Reading a Binder Interface One Mutant at a Time

One glutamine stands out on this target: it sits on a helix, in the middle of the binding site, and five different residues of the starting binder touch it. The target is a stress-response A/B barrel domain-containing protein from Sulfoacidibacillus. The binder is a 79-residue minibinder. Structures and outcomes alike are computed here: each verdict is a predicted change in binding, and nothing has been measured.

Target sequence: MVEHVVLIKWKADVSEAEKQHLLESLKALRDQIEGIQELRVGHNFSARSLGYDAGLVVTFADVESLSSYGPHPLHQKVAVRLNQAADLLALDFHPL
Starting binder: SKKELEKKLLKLLKKFVREYIKDDPELSKKYKSKEALEKAIDKAVDVFKEILDEVIDEKGEEALIDLAKAFIKSFLNPQ

Folding the sequences together gives this model.
């Protein structure tokens, strides 16, 4: 089991509509890409977040499924726009 | 034509992938063999073509070139 975590910090010129569109596009990937066990995305409500505005957590069965997700066309369609709109920080871990 | 623009963008994509990998020490190590590099380029072309098919009629050429550059960064350093 692999947990893929992405923290999202929006750039200054990104509209609220674009932010909402991108988060909804991420949410929709759960049903579009084989190998995703769970996917959760949401707005940060903490004050001590180093300026990060949103978070994504994706659960995969294994590293191979994570490795297939990265280059997947439907993920890249969202990821390209997300990278243009935000600074991203990611980490991957096996649950203890 | 749409088809000629797509061919141009895929050619540019291949050029950009080689340049991006060449300029990054870690990616240069990962893709040091010709076989590994060409495989990565072929995969990048396949994935980007699917993206282009969805947006090519909606964006100008300059925006599509910017999209190709953003795609390469995302594809080679996936989040």
């Amino acid at each position: 089991m692999v947990e893929h975590v992405v923290l999202i910090k929006w750039k200054a010129d990104v509209s609220e509509a674009e932010k909402q569109h991108l988060l909804e596009s991420l949410k929709a990937l759960r049903d579009q890409i084989e190998g995703i066990q769970e996917l959760r995305v949401g707005h940060n409500f903490s004050a001590r977040s180093l300026g990060y505005d949103a978070g994504l957590v994706v659960t995969f069965a294994d590293v191979e499924s994570l490795s297939s997700y990265g280059p997947h066309p439907l993920h890249q369609k969202v990821a390209v726009r997300l990278n243009q709109a935000a600074d991203l920080l990611a980490l991957d871990f096996h649950p203890l | 034509s749409k088809k000629e623009l797509e061919k141009k963008l895929l050619k540019l994509l291949k050029k950009f992938v080689r340049e991006y990998i060449k300029d990054d020490p870690e990616l240069s190590k990962k893709y040091k063999s010709k076989e590994a590099l060409e495989k990565a380029i072929d995969k990048a072309v396949d994935v980007f073509k699917e993206i282009l098919d969805e947006v090519i009629d909606e964006k100008g050429e300059e925006a599509l070139i910017d999209l190709a550059k953003a795609f390469i960064k995302s594809f080679l350093n996936p989040q």

That glutamine is the target's Q76. Around it on the target's helices lie P73, K77, V80 and R81, with P71 in a nearby loop and H4, V6, L88 and A90 on strands. The binder meets this surface with its helices 3 and 4 and its C-terminal tail. Each mutant below is compared with the parent, meaning the best design so far. Try answering each question before reading on.

1. Q: Would S74K hurt how this binder sticks to the target? In the parent, here the starting design, S74 sits on binder helix 4 and hydrogen-bonds to the target's Q76.
A: Yes, it's predicted to hurt, and badly. The model finds no dependable placement for this mutant, so no new contacts can be read. A likely reason is that lysine is long and charged, where serine is small and neutral. The parent stays.

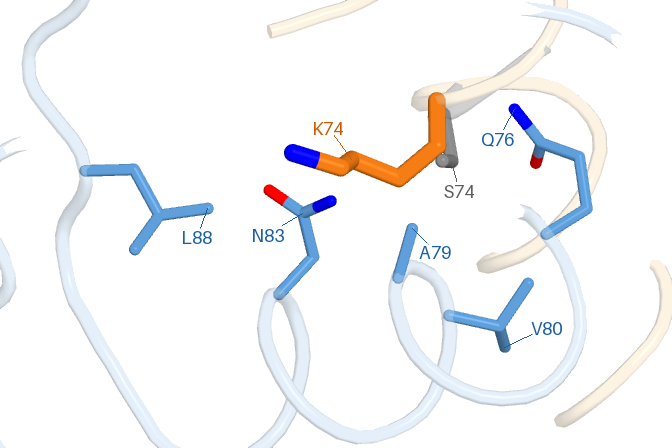
S74K, with the old side chain gray, the new one orange and target residues Q76, A79, V80, N83 and L88 blue; the mutant is laid onto the parent's pose. Here and below, any dashes link polar atoms that lie close in one sampled model; only those that persist from model to model count as bonds in the text.

2. Q: Is binding to the target diminished in the I51N, E54W double mutant? Both positions are on binder helix 3. I51 packs against the target's Q76 and K77, while E54 packs on K77 and forms a salt bridge with it.
A: Yes, strongly diminished, by prediction. The modelled pose is too uncertain to show what N51 or W54 touches. Tryptophan has no charge to offer K77, and asparagine is more polar than isoleucine; either change may be to blame, and this pair cannot separate them. The parent stays.

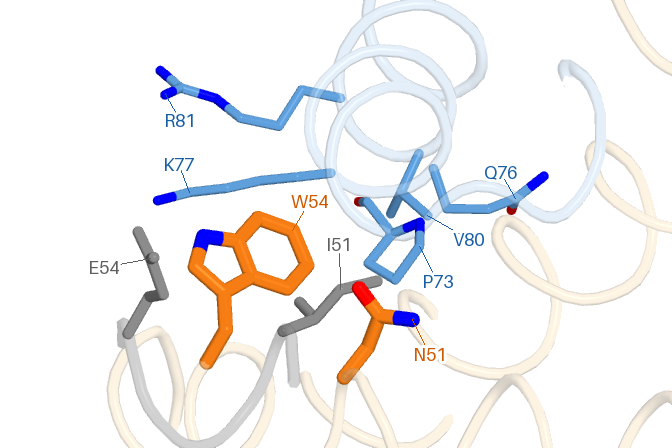
I51N and E54W, shown with target residues P73, Q76, K77, V80 and R81.

3. Q: Can you tell me whether L67Y improves or worsens binding to the target? L67, on binder helix 4, packs on the target's V80.
A: It is predicted to improve it. Y67 still packs on V80, and elsewhere the binder's I51 now also reaches the target's P73. Tyrosine's larger aromatic side chain probably offers V80 more surface while staying largely nonpolar. This mutant becomes the parent.

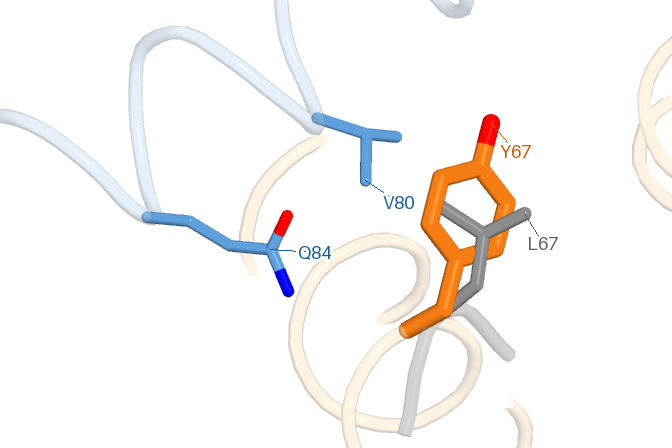
L67Y, shown with target residues V80 and Q84.

4. Q: Predict the consequence of F71T for target engagement. F71, one helical turn along from Y67, packs on the target's Q76 and V80.
A: Probably much weaker engagement. The model loses its confident placement, so T71 has no contacts to report. Threonine is smaller than phenylalanine and has no ring, so it likely leaves much of that packing unfilled. The parent stays.

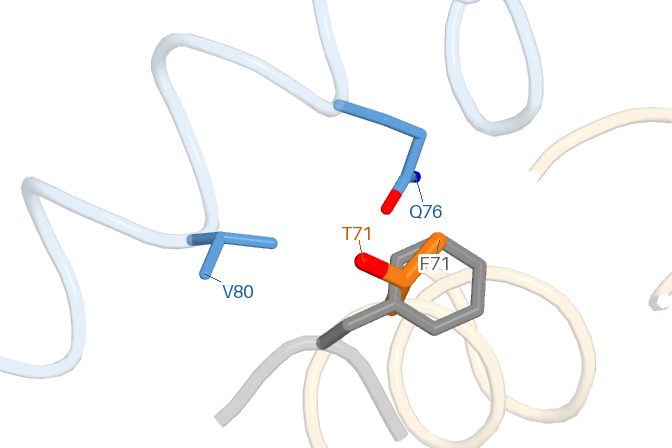
F71T, shown with target residues Q76 and V80.

5. Q: Rate E50L: helps, hurts, or neutral? E50, on binder helix 3, packs on the target's P73 and makes no salt bridge.
A: Neutral, by prediction. L50 packs on P73 just as E50 does. With no charged partner for the glutamate, trading its charge for a nonpolar side chain seems to cost little here. The parent stays.

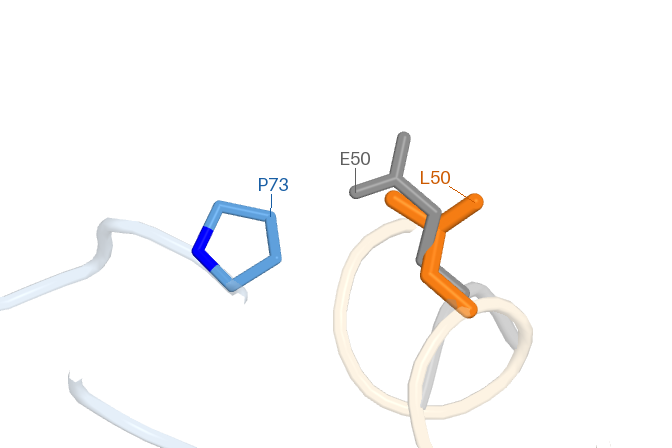
E50L, shown with target residue P73.

6. Q: Would F75Q hurt how this binder sticks to the target? F75, near the end of binder helix 4, packs on the target's P71 and Q76.
A: Yes, a large loss is predicted. No reliable pose emerges, so Q75's own contacts are unknown. Glutamine is polar and lacks an aromatic ring, which probably makes it a poor replacement against P71. The parent stays.

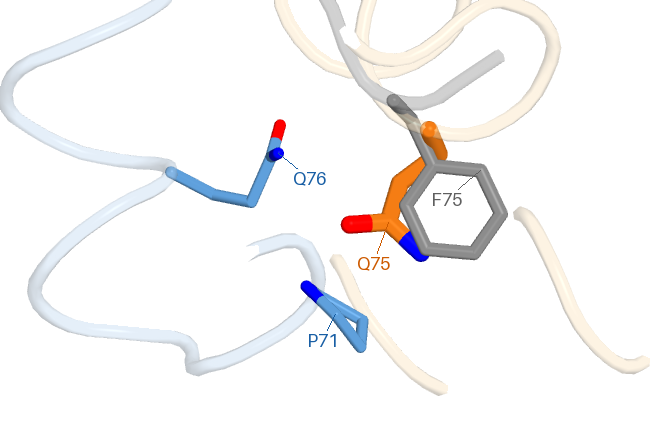
F75Q, shown with target residues P71 and Q76.

7. Q: Is binding to the target diminished in the F71K variant? This is the same phenylalanine as in mutant 4, packed on the target's Q76 and V80.
A: Yes, greatly diminished, the model predicts. Again the placement cannot be trusted enough to read contacts for K71. Lysine is long enough to fill space, but it likely brings a charge to a spot beside nonpolar V80. The parent stays.

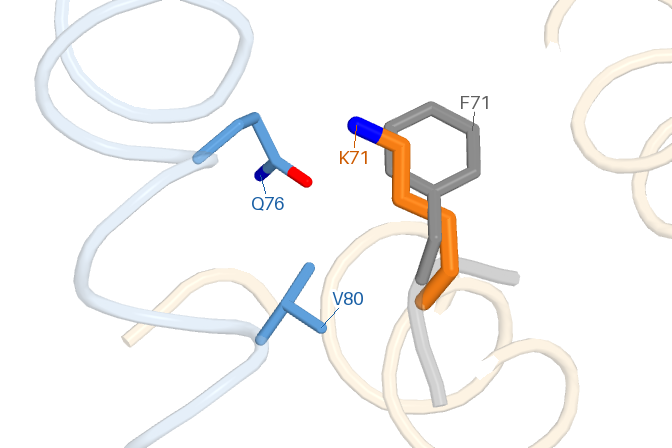
F71K, shown with target residues Q76 and V80.

8. Q: Can you tell me whether V47Q improves or worsens binding to the target? V47, on binder helix 3, packs on the target's P73 and Q76.
A: It is predicted to worsen it, by a wide margin. The mutant's pose is left unresolved, and Q47's contacts with it. Glutamine is larger and more polar than valine, so it probably suits the nonpolar face of P73 less well. The parent stays.

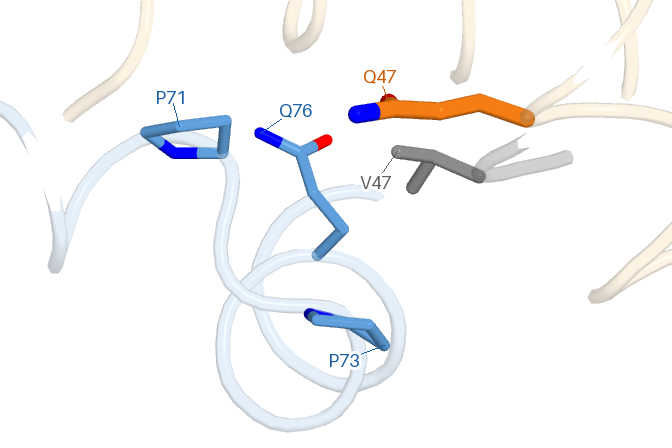
V47Q, shown with target residues P71, P73 and Q76.

9. Q: Predict the consequence of K43M plus S74A for target engagement. K43, on binder helix 3, only grazes the target's P71. S74 hydrogen-bonds to Q76 and packs on A79.
A: Probably weaker engagement, though the drop is less severe than in mutant 8. M43 now packs on P71, A74 keeps its contact with A79, and the binder's Q79 picks up the target's V6. What disappears is the hydrogen bond to Q76, which alanine's side chain cannot make. That loss may outweigh the gains, but the two substitutions are not tested apart. The parent stays.

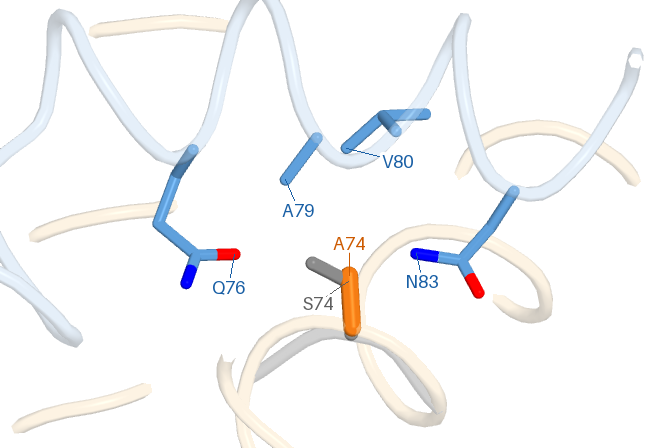
S74A, from the K43M, S74A mutant, shown with target residues Q76, A79, V80 and N83.

10. Q: Rate F71Y with F75I: helps, hurts, or neutral? F71 packs on the target's Q76 and V80, and F75 on P71 and Q76.
A: Hurts, and severely, by prediction. The pose is not dependable, so neither new side chain can be followed. Y71 keeps a ring but adds a polar hydroxyl, while I75 stays nonpolar but gives up its ring. Either could matter, and the pair does not say which. The parent stays.

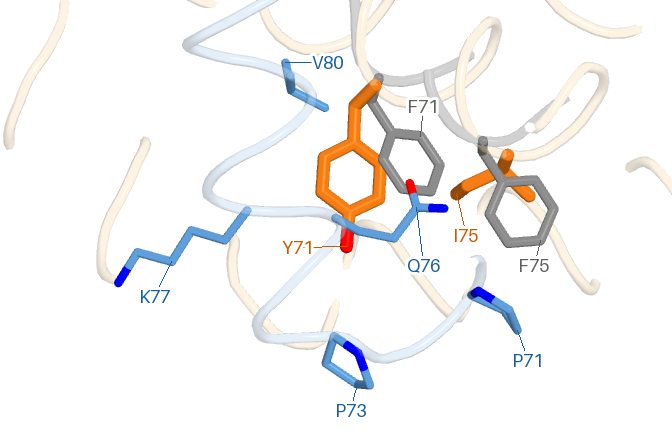
F71Y and F75I, shown with target residues P71, P73, Q76, K77 and V80.

11. Q: Would Q79V hurt how this binder sticks to the target? Q79 is the binder's last residue. Its backbone hydrogen-bonds to the target's H4 and H75, and it packs on L88.
A: No, it should help, actually. V79 packs on V6, L88 and A90, and its backbone keeps the bond to H4, though not the one to H75. A nonpolar side chain likely suits these three nonpolar strand residues better than glutamine does. This mutant becomes the parent.

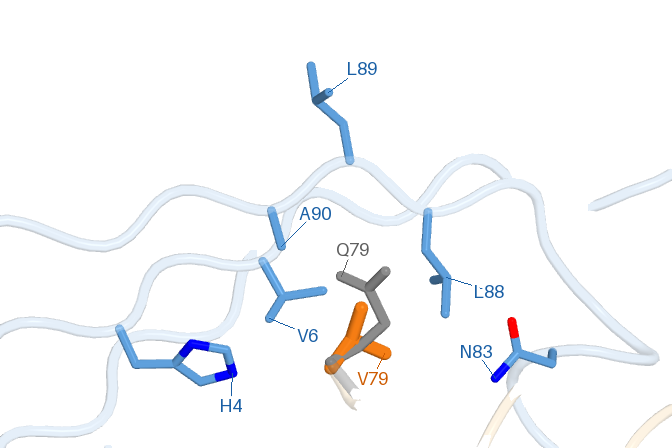
Q79V, shown with target residues H4, V6, N83, L88, L89 and A90.

12. Q: Is binding to the target diminished in the E54I, F71R, S74D triple mutant? E54 packs on the target's K77 and forms a salt bridge with it. F71 packs on Q76 and V80. S74 hydrogen-bonds to Q76 through both side chain and backbone, and packs on A79 and V80.
A: Yes, heavily diminished, by prediction. With no trustworthy pose, the new contacts stay unknown. The set removes a negative charge facing K77 and puts charged side chains at 71 and 74, near V80. Any of these may contribute, and the blame cannot be divided. The parent stays.

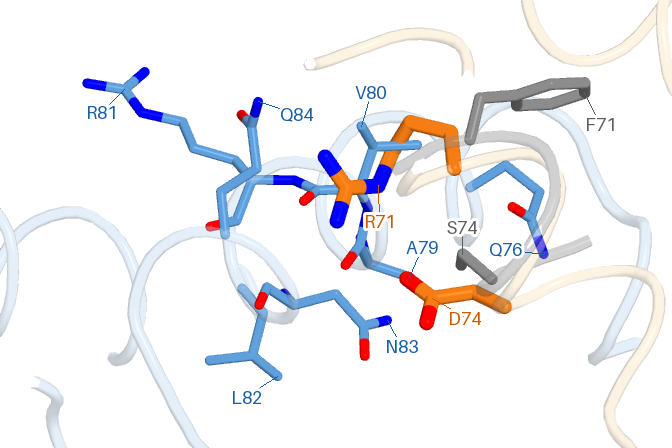
F71R and S74D, from the E54I, F71R, S74D mutant, laid onto the parent's pose and shown with target residues Q76, A79, V80, R81, L82, N83 and Q84.

13. Q: Can you tell me whether E54I, now on its own, improves or worsens binding to the target? E54's partner is the target's K77, through both packing and a salt bridge.
A: It is predicted to worsen it, and by a lot. This time the contacts are readable: I54 still packs on K77, but the salt bridge is gone. I51 gains Q76, and V79's backbone loses H4. The likeliest reason is that isoleucine has no charge to pair with the lysine. The parent stays.

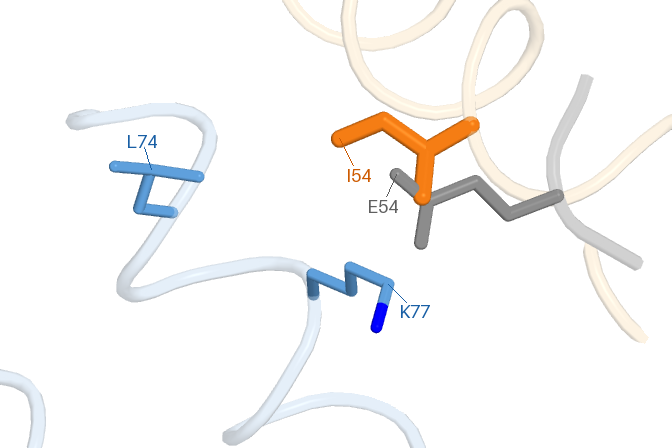
E54I, shown with target residues L74 and K77.

14. Q: Predict the consequence of Y67F, A70P and S74F together for target engagement. All three lie on binder helix 4. Y67 packs on the target's V80, A70 packs on Q84, and S74 hydrogen-bonds to Q76 while packing on A79 and V80.
A: Probably far weaker engagement. No firm pose comes out, so the new contacts are a blank. Proline tends to disrupt a helix, which makes A70P a plausible culprit, but S74F also removes the serine's side-chain hydrogen bond, and nothing here isolates either. The parent stays.

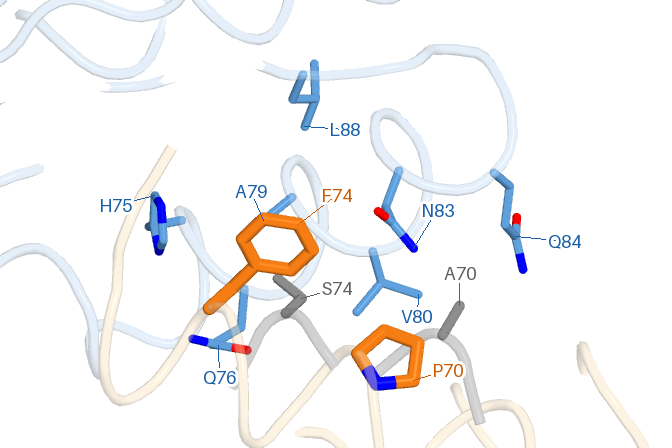
A70P and S74F, from the Y67F, A70P, S74F mutant, shown with target residues H75, Q76, A79, V80, N83, Q84 and L88.

15. Q: Rate I51V: helps, hurts, or neutral? I51, on binder helix 3, packs on the target's P73 and K77.
A: Neutral, the model predicts. V51 packs on Q76 and K77 instead, and V79's backbone loses its bond to H4. Valine is slightly smaller but just as nonpolar, which probably explains why so little changes. The parent stays.

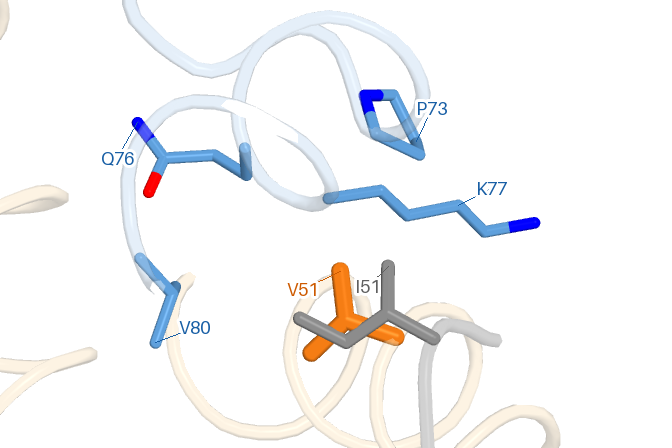
I51V, shown with target residues P73, Q76, K77 and V80.

16. Q: Would I51V, K59E and F75Y together hurt how this binder sticks to the target? I51 packs on the target's P73 and K77. K59, in the loop between binder helices 3 and 4, holds no steady contact. F75 packs on P71 and Q76.
A: No, the trio is expected to help. E59 forms a salt bridge with the target's R81, Y75 keeps both of F75's contacts, and V51 packs on Q76 and K77. Y67 gains R81, while S74 loses A79. I51V alone looked neutral on this same parent, so the gain probably involves K59E, F75Y or the combination. Opposite charges at E59 and R81 offer one plausible reason. This mutant becomes the parent.

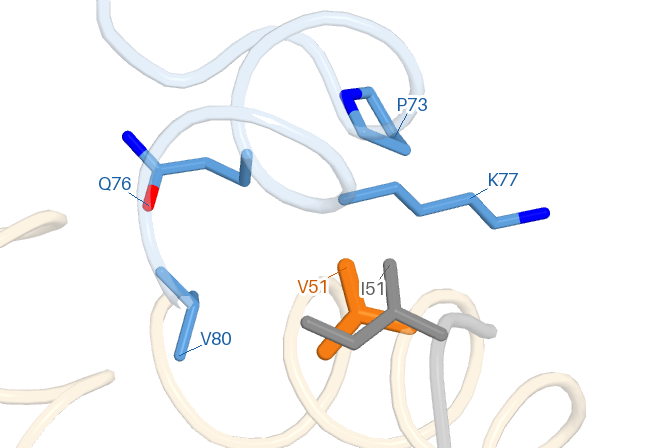
I51V, from the I51V, K59E, F75Y mutant, shown with target residues P73, Q76, K77 and V80.

17. Q: Is binding to the target diminished in the L13A, E54D variant? L13, on binder helix 1, has no steady target contact. E54 packs on the target's K77, but in this parent's model it shows no salt bridge.
A: No; it is enhanced, by prediction. D54 packs on K77 and forms a salt bridge with it, whereas A13 still touches nothing on the target. The restored charge pairing may account for the gain, although L13A is not ruled out as a contributor. This mutant becomes the parent.

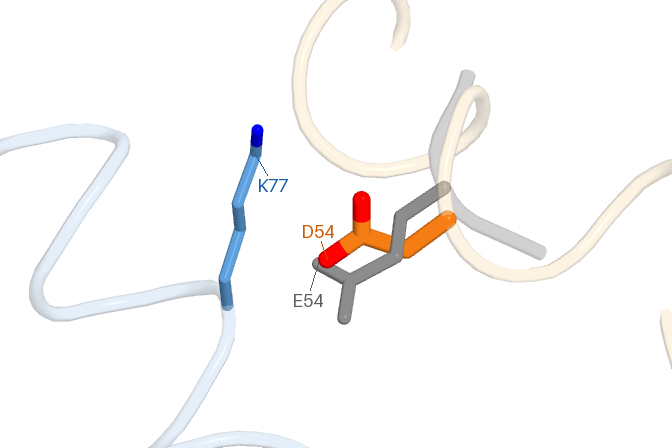
E54D, from the L13A, E54D mutant, shown with target residue K77.

18. Q: Can you tell me whether E50I, I72T and N77Y together improve or worsen binding to the target? E50 packs on the target's P73. I72, on binder helix 4, and N77, in the tail, make no steady target contact.
A: They are predicted to improve it. I50 still packs on P73, T72 and Y77 remain without steady contacts, and V47 gains Q76. These contacts don't really explain the improvement. A nonpolar residue at 50 suits P73, yet E50L alone looked neutral on an earlier parent, so the credit stays open. This mutant becomes the parent.

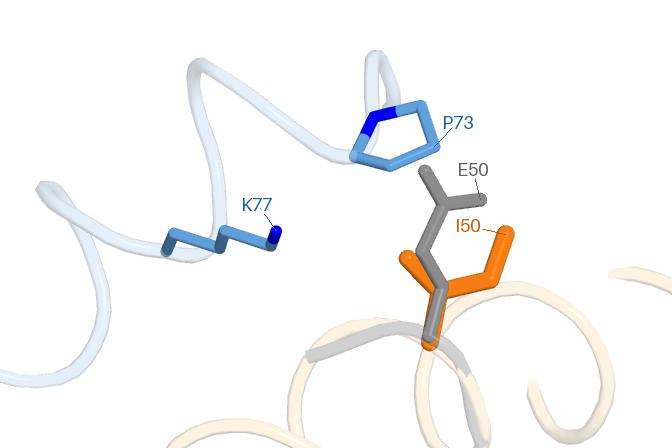
E50I, from the E50I, I72T, N77Y mutant, shown with target residues P73 and K77.

19. Q: Predict the consequence of K11R for target engagement. K11, on binder helix 1, has no steady contact with the target.
A: Probably no change in engagement. R11 has no steady contact either, and it keeps the same positive charge, so a flat result is unsurprising. The parent stays.

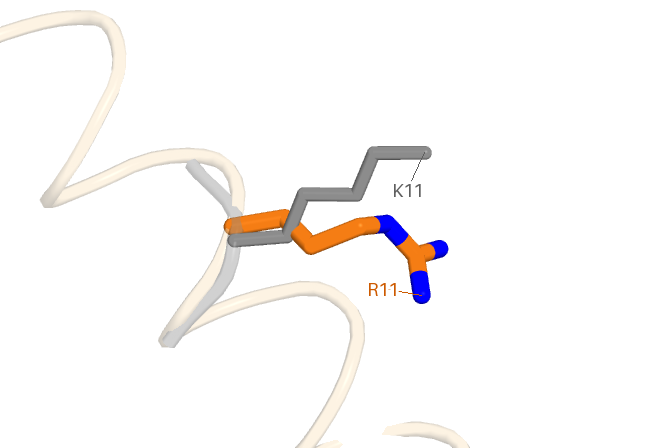
K11R, where no target residue is close enough to be drawn.

The best design overall is therefore the parent from mutant 18, predicted to bind far better than the starting design.

Final binder: SKKELEKKLLKLAKKFVREYIKDDPELSKKYKSKEALEKAIDKAVDVFKIVLDDVIDEEGEEALIDYAKAFTKSYLYPV

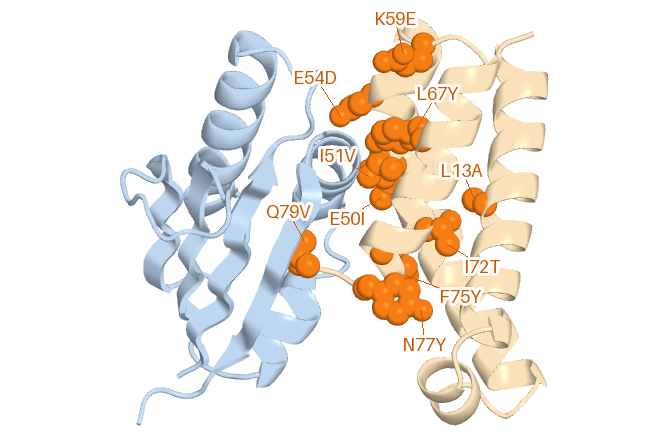
The whole final complex, with the target pale blue, the binder pale orange and the side chains that differ from the start shown as orange spheres.

What does this target want from a binder? The predictions favor a mostly nonpolar stripe along helices 3 and 4, framed by a few well-placed polar and charged contacts. On helix 3, V47 should stay small and nonpolar against P73 and Q76; glutamine there is predicted to be very costly. Position 51 accepts isoleucine or valine. Position 50 is tolerant, taking glutamate or leucine about equally well, with isoleucine appearing only in a favorable group. Position 54 needs a negative charge for K77: isoleucine alone does badly even though it still packs there, while aspartate fares well alongside L13A.

On helix 4, F71 is best left alone. Threonine and lysine each fail in prediction, and tyrosine and arginine appear only in mutants that do poorly. Position 75 favors an aromatic side chain: glutamine alone is predicted to be poor, while tyrosine sits in a successful group. Tyrosine at 67 is favored against V80. S74 is worth keeping for its hydrogen bonds to Q76, since lysine alone is heavily penalized and every other replacement comes in a losing combination. Proline at 70 is a risk, though it is untested by itself.

At the edges, a nonpolar last residue suits V6, L88 and A90, and a glutamate at 59 may help by pairing with R81. The main things to avoid are polar or charged side chains where the binder packs on P73 and V80, and the loss of negative charge opposite K77.